Client: What stands out on this target is a pair of phenylalanines, side by side in a loop near the C-terminal end: greasy, flat side chains on a surface that also carries plenty of charge. The target is an anti-sigma factor antagonist from Pelagibacter, possibly only one domain of it. Its sequence is: MSYPEKTENDVLIITANGEIDLENSGGLREQIASALDANTAVSIIMSDVAYIDSSGVAALIESKQRAGEGGKEFKIIKPSEAVLSVIKLAKLDSFFDIEN
The binder is a nanobody, numbered straight along its chain rather than by an antibody scheme. The starting sequence is: QVQLVETGGGLVQAGGSLRLSCVASGGTSNINTVGWFRQAPGKERDFVAGIEFYFDSTYYQDSVKGRFTISRDNAKNTVYLQMNSLKPEDTAVYYCKAPYRPSPGSLRANAVWGRGTLVTVSS

Folding the sequences together gives this model.
Amino acid sequence: MSYPEKTENDVLIITANGEIDLENSGGLREQIASALDANTAVSIIMSDVAYIDSSGVAALIESKQRAGEGGKEFKIIKPSEAVLSVIKLAKLDSFFDIEN
Amino acid sequence: QVQLVETGGGLVQAGGSLRLSCVASGGTSNINTVGWFRQAPGKERDFVAGIEFYFDSTYYQDSVKGRFTISRDNAKNTVYLQMNSLKPEDTAVYYCKAPYRPSPGSLRANAVWGRGTLVTVSS
Repeated sequence: MSYPEKTENDVLIITANGEIDLENSGGLREQIASALDANTAVSIIMSDVAYIDSSGVAALIESKQRAGEGGKEFKIIKPSEAVLSVIKLAKLDSFFDIEN
Repeated sequence: QVQLVETGGGLVQAGGSLRLSCVASGGTSNINTVGWFRQAPGKERDFVAGIEFYFDSTYYQDSVKGRFTISRDNAKNTVYLQMNSLKPEDTAVYYCKAPYRPSPGSLRANAVWGRGTLVTVSS
């Protein structure tokens, strides 16, 4: 299944929620990849993401790398405390473009 | 505020080489990626090459792969684009770009662009 999408100011915005784990990280990766193929800037709002594991983090890493391959932008917006804690623990907070 | 300045453009014969520099100043610790873009007359601005600072990953548009090399000197806050085997099709104004967030909560990825440097490749 896919998360809601909205285009605002030439940015495709994906609003994620719930738990991101092995069951759905592949779908998230594919959704972001499709968004990056069609847009020069993609953002993911993660304020309602209650949980993320290593598979979800890998999907985010791959998404940032895919954006780099096309000279495009990928931003994480308002990560929940759970998401931010995992990113910081993995020492990836300088790798990602994080807002708030 | 972050500022980017490109240098190194000029006129060169086909088959020649040029090295472009992108010097960053002001708040540079917040820069994690720099890209080179180019705009030929009458065309949209196109991605050329990029470098991501965390893993030192490099990316290239297919048409320049093998001919152009992006690199950086962190001590000088400078990103380079070495352009070899230049073709008339490479003629363009070359810009460097970095992400920048002038205000909290912005949904748009605000970019800082340099002023551009003209590269002309004659046959």

Consultant: Nothing here is measured: the structures and the effects on binding alike come from a model. For this starting sequence, the model doesn't settle on one way of sitting against the target, so its contacts can't be read reliably.

Client: Then take A109, in CDR3, with no dependable contacts to describe. Evaluate the replacement A109P: better binder, worse binder, or equivalent?

Consultant: A worse binder, by prediction, so the starting sequence stays the working design. P109 has no reliable placement either, so contacts can't explain the drop. Proline's stiffness may suit this loop poorly.

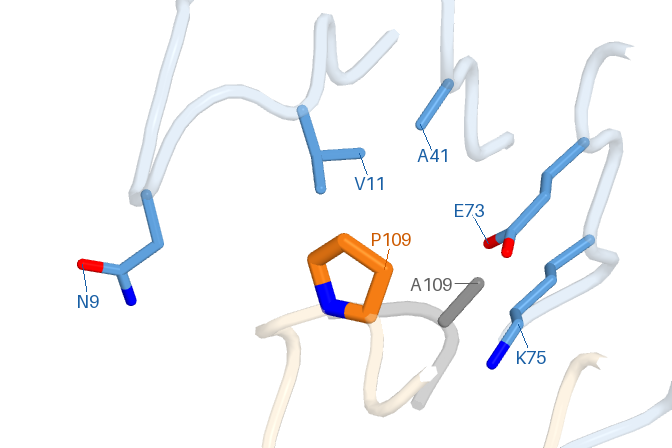
A109P, with the old side chain in gray, the new one in orange and the target's N9, V11, A41, E73 and K75 in blue. Throughout, dashed lines are the polar contacts of just the one model drawn; the text follows the consensus of the predictions, so the two can differ.

Client: Same position, another replacement: A109M. What happens to binding in that mutant?

Consultant: It is predicted to go up, and A109M joins the working design. M109 now has a modelled place: its backbone hydrogen-bonds to the target's E73, and its side chain rests against E73 and D97. Methionine is much larger than alanine, which probably gives it more surface to share.

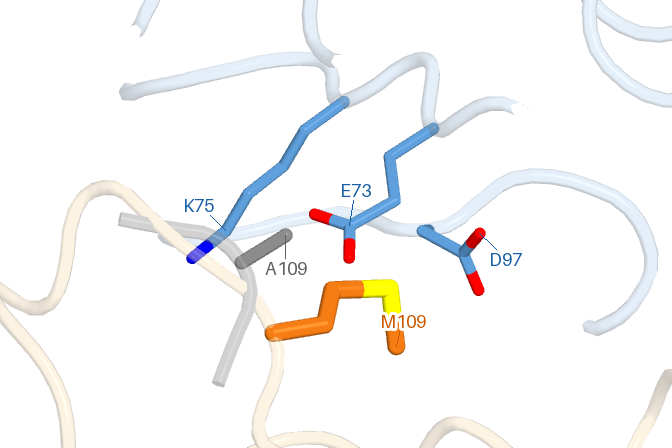
A109M beside the target's E73, K75 and D97.

Client: Move to CDR2. E52 lies against the target's F95. Would the E52V mutant hurt the binder's grip on the target?

Consultant: Yes, the model expects much weaker binding, and the working design keeps E52. No dependable contact is modelled for V52. Valine is shorter than glutamate, so it may not cover F95 as well.

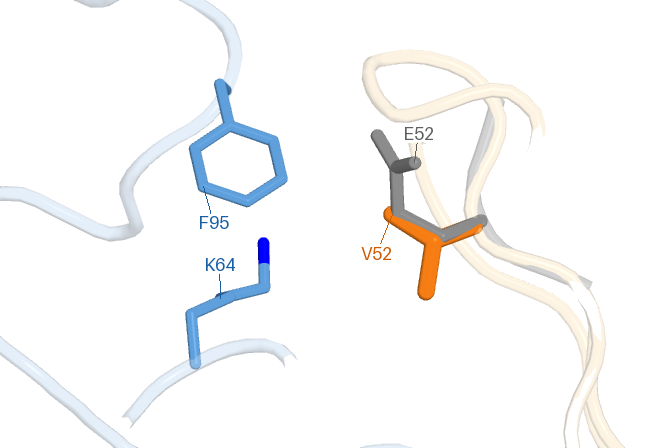
E52V, laid onto the earlier design's pose, near the target's K64 and F95.

Client: Y54, also in CDR2, has its side chain hydrogen-bonded to the backbone of the target's K91 and sits against L92, S94 and F95. Is the Y54K mutant going to bind the target worse?

Consultant: Yes, far worse by prediction, so Y54 stays. The model finds no reliable pose for K54. Lysine can still hydrogen-bond, but it has no aromatic ring to lay against L92 and F95, and that is the likely loss.

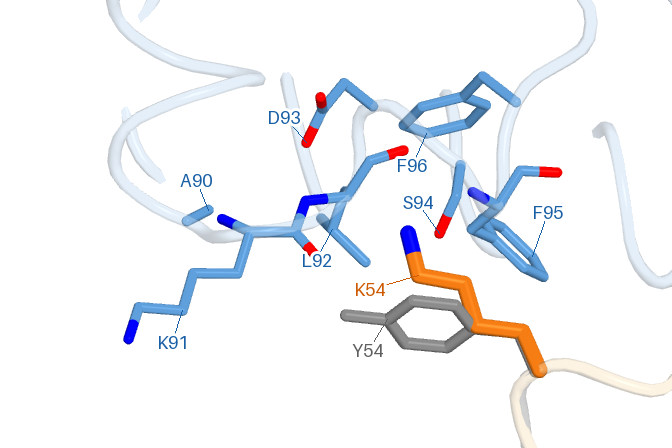
Y54K, laid onto the earlier design's pose, with the target's A90, K91, L92, D93, S94, F95 and F96.

Client: What about a greasy side chain there? Y54 has the same contacts as before. Could Y54L cost the binder some of its grip on the target?

Consultant: Yes, the grip is predicted to loosen greatly, and the working design is unchanged. L54 has no dependable placement. Leucine is greasy but lacks both the ring and the hydroxyl, so grease alone is probably not enough.

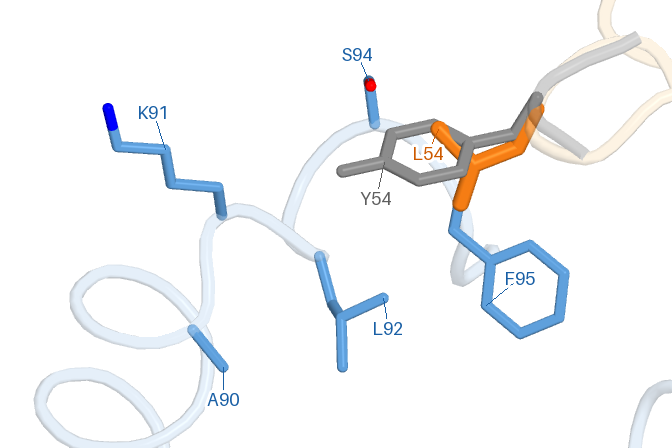
Y54L, laid onto the earlier design's pose, with the target's A90, K91, L92, S94 and F95.

Client: Next door, F55 presses on the target's L92 and F95. Does the F55T mutant gain or lose affinity compared with the working design?

Consultant: It loses a great deal of affinity in the prediction, so F55 remains. T55 is left without any contact the model trusts. Threonine is smaller, more polar and not aromatic, a poor substitute beside two greasy residues.

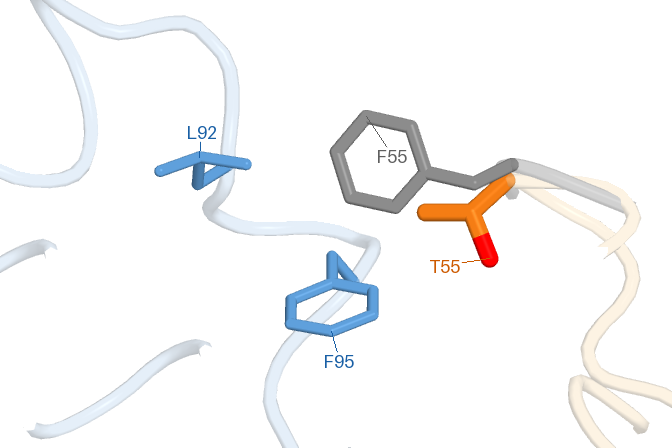
F55T, laid onto the earlier design's pose, with the target's L92 and F95.

Client: Back to CDR3. S106 uses its backbone, not its side chain, to hydrogen-bond with the target's K75. Evaluate S106A: better, worse, or equivalent?

Consultant: A worse binder, the model says, and S106 is kept. A106 shows no reliable contact. The old contacts don't explain this, since alanine has the same backbone to offer.

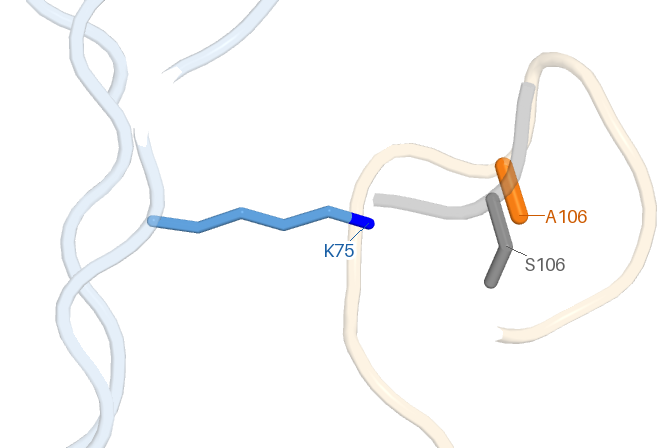
S106A beside the target's K75.

Client: And a bigger side chain at that position, replacing the same S106 with its backbone bond to K75? What happens to binding in the S106L mutant?

Consultant: It likely stays put, so the working design carries on with S106. L106 is modelled with the same backbone hydrogen bond to K75. That bond doesn't depend on the side chain, which fits the even result.

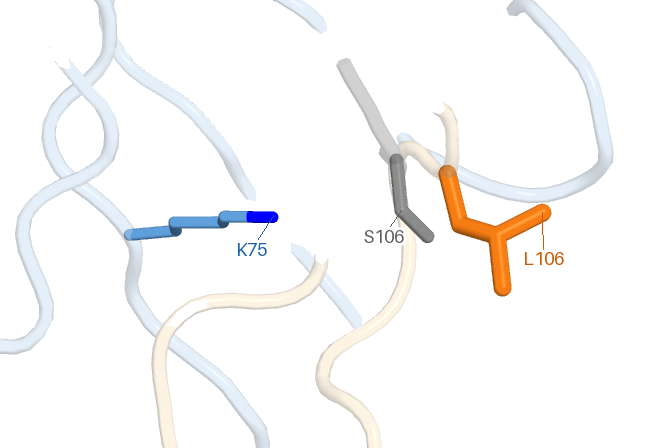
S106L beside the target's K75.

Client: G105, just before it, makes a backbone hydrogen bond to the target's E99. Would the G105F mutant hurt the binder's grip?

Consultant: Yes, it is expected to weaken binding severely, and G105 stays. F105 has no pose to rely on. Glycine has no side chain at all, so a bulky ring may simply not fit here.

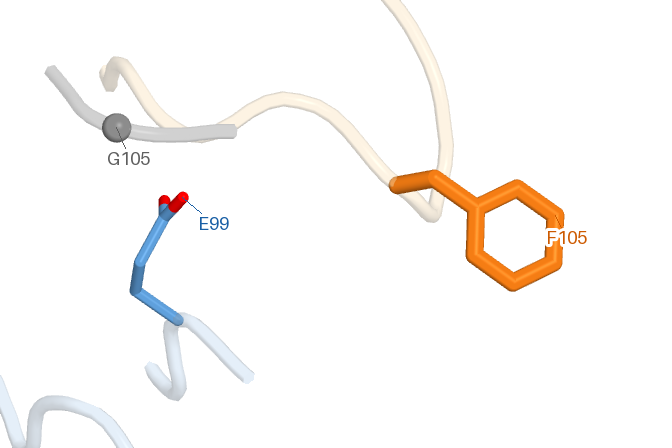
G105F, laid onto the earlier design's pose, near the target's E99.

Client: Return to S106 and its backbone bond to K75, this time with a charged replacement. Is the S106R mutant going to bind the target worse?

Consultant: Yes, much worse in the prediction, so S106 is retained. R106 keeps no dependable contact. Arginine and the target's K75 are both positively charged, so repulsion is a plausible cause.

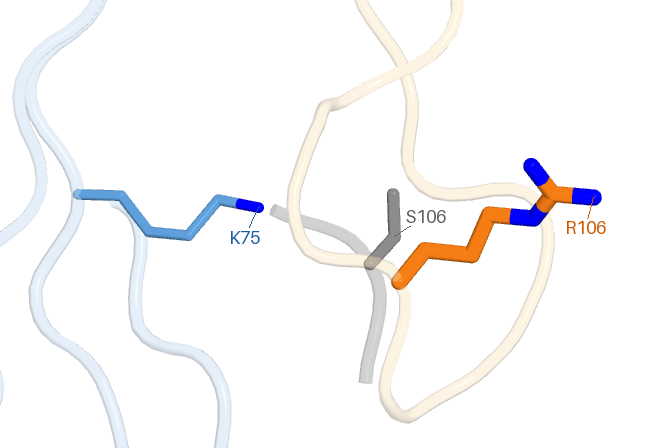
S106R beside the target's K75.

Client: Y59, at the far end of CDR2, lies against the target's Q65, G68 and E69. Could Y59L cost the binder some of its grip?

Consultant: Yes, the model predicts a heavy loss of grip, and Y59 stays in the working design. L59 has no settled contacts. Leucine is smaller than tyrosine and has no ring, so it probably covers this patch less well.

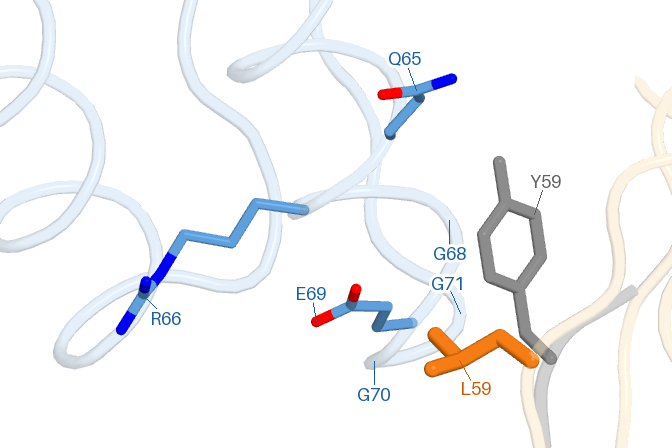
Y59L, laid onto the earlier design's pose, with the target's Q65, R66, G68, E69, G70 and G71.

Client: E52 again, against the target's F95, but with the negative charge preserved. Does the E52D mutant gain or lose affinity compared with the working design?

Consultant: It loses affinity, and by a wide margin, in the model's view; E52 holds its place. D52 has no trusted contact. Aspartate keeps the charge but is shorter, as valine is, so reach seems to matter here and charge alone doesn't suffice.

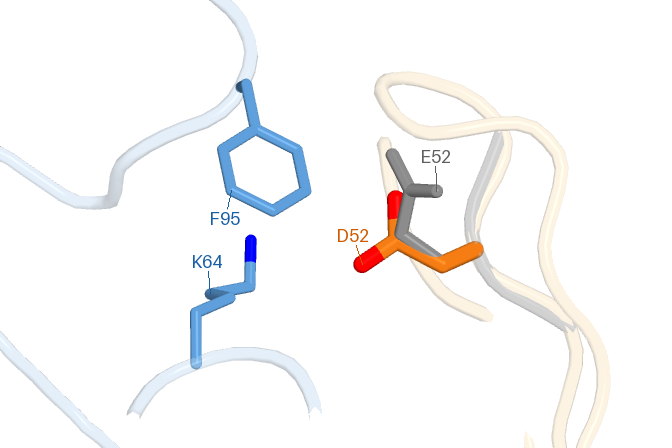
E52D, laid onto the earlier design's pose, near the target's K64 and F95.

Client: Y54 once more, with its bond to the backbone of K91 and its packing on L92, S94 and F95. Evaluate Y54R: better, worse, or equivalent?

Consultant: A far worse binder, by prediction, so Y54 remains. R54 finds no reliable place. Arginine is long and polar but not aromatic, so the missing ring again looks like the problem.

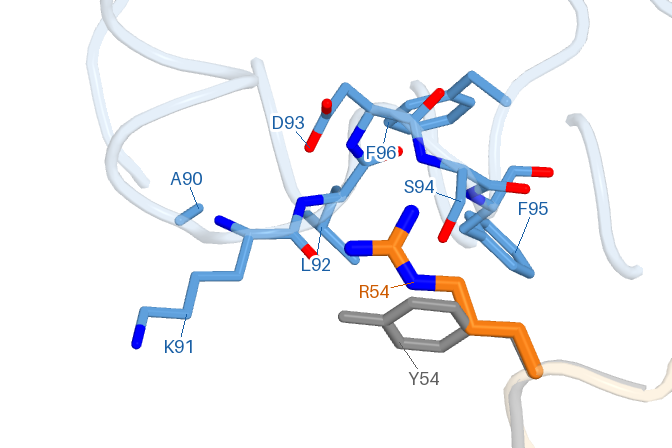
Y54R, laid onto the earlier design's pose, with the target's A90, K91, L92, D93, S94, F95 and F96.

Client: Now CDR1. T33 only grazes the target's K64. What happens to binding in the T33S mutant?

Consultant: It is predicted to go up, and T33S joins A109M in the working design. The contacts don't explain why: S33 has no lasting contact with the target, and the neighboring N32 even loses a hydrogen bond to D97.

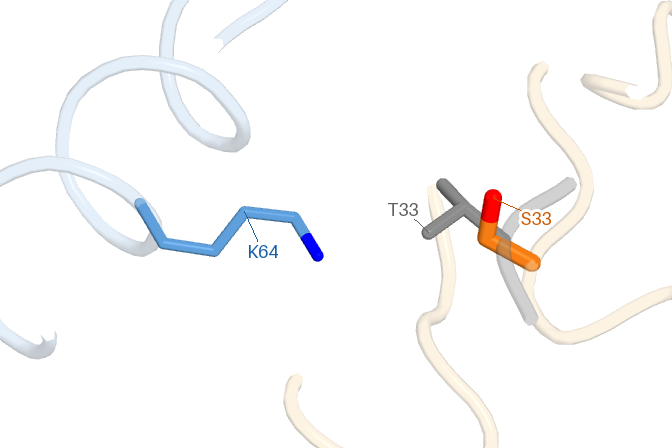
T33S near the target's K64.

Client: P99, in CDR3, has no lasting contact with the target. Would the P99L mutant hurt the binder's grip?

Consultant: No, the model expects a large improvement, and P99L is carried forward with A109M and T33S. L99 doesn't touch the target steadily either, but the modelled pose shifts. The binder's K97 gains a salt bridge with the target's E73, while L107 pairs backbone to backbone with I98 and packs on it. In exchange, the backbone bonds from G105 to E99 and from S106 to K75 disappear, as does L107's packing on E8. The benefit is probably indirect: leucine lacks proline's stiffness, which may let the loop settle differently.

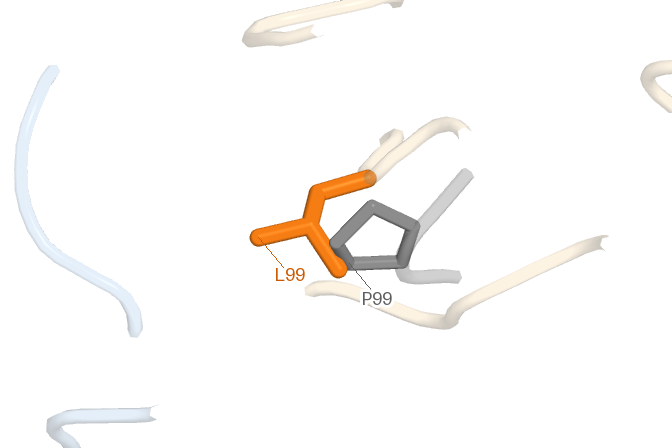
P99L in CDR3, with no target residue close enough to be drawn.

Client: In that new pose, Y59 rests on the target's G68 and E69. Is the Y59Q mutant going to bind the target worse?

Consultant: Yes, far worse by prediction, so Y59 stays. Q59 still packs on E69, and its side chain hydrogen-bonds to the backbone of G70. Elsewhere N32 gains a bond to K64, S33 packs on G68 and E52 shifts onto Q65. But E52 leaves F95, Y54 loses its bond to K91, and N32 loses its bond to the backbone of S94. Glutamine, like leucine, lacks the ring, and its new hydrogen bond apparently doesn't make up for that.

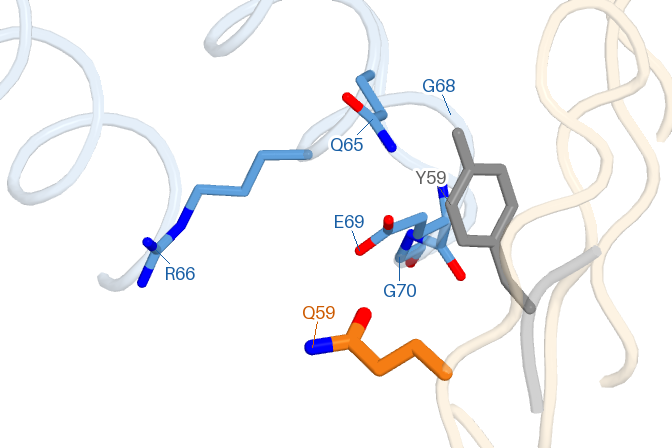
Y59Q with the target's Q65, R66, G68, E69 and G70.

Client: Which design stands as the best overall?

Consultant: The one combining A109M, T33S and P99L, predicted to bind far better than the start, with a pose the model is now confident about. Its sequence is: QVQLVETGGGLVQAGGSLRLSCVASGGTSNINSVGWFRQAPGKERDFVAGIEFYFDSTYYQDSVKGRFTISRDNAKNTVYLQMNSLKPEDTAVYYCKALYRPSPGSLRMNAVWGRGTLVTVSS

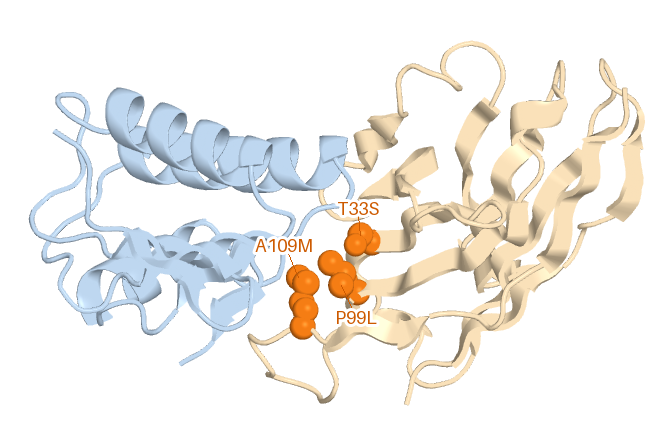
The whole final complex, target in pale blue and binder in pale orange, with the side chains that differ from the start as orange spheres.

Client: So what does this target want from a binder?

Consultant: The predictions favor an aromatic CDR2 laid over the loop from K91 to F95. Position 54 wants tyrosine, whose ring and hydroxyl are both used; lysine, arginine and leucine all fail there. Position 55 favors phenylalanine, though only threonine is tried against it. Position 59 wants tyrosine over G68 and E69, since neither leucine nor glutamine replaces it. Position 52 wants the full length of glutamate against F95.

In CDR3, the model favors methionine at 109 over alanine or proline, near E73 and D97. K97 offers a positive charge to the target's E73, and L107 pairs with the strand at I98, though neither is tested by replacement. Leucine at 99 helps without touching the target, and serine at 33 helps for reasons the contacts don't show.

What to avoid, on these predictions, is trading away CDR2's rings, shortening E52, putting a bulky ring at G105, or placing a positive charge at 106 near K75. Position 106 is otherwise hard to read: leucine matches serine there, yet alanine does worse.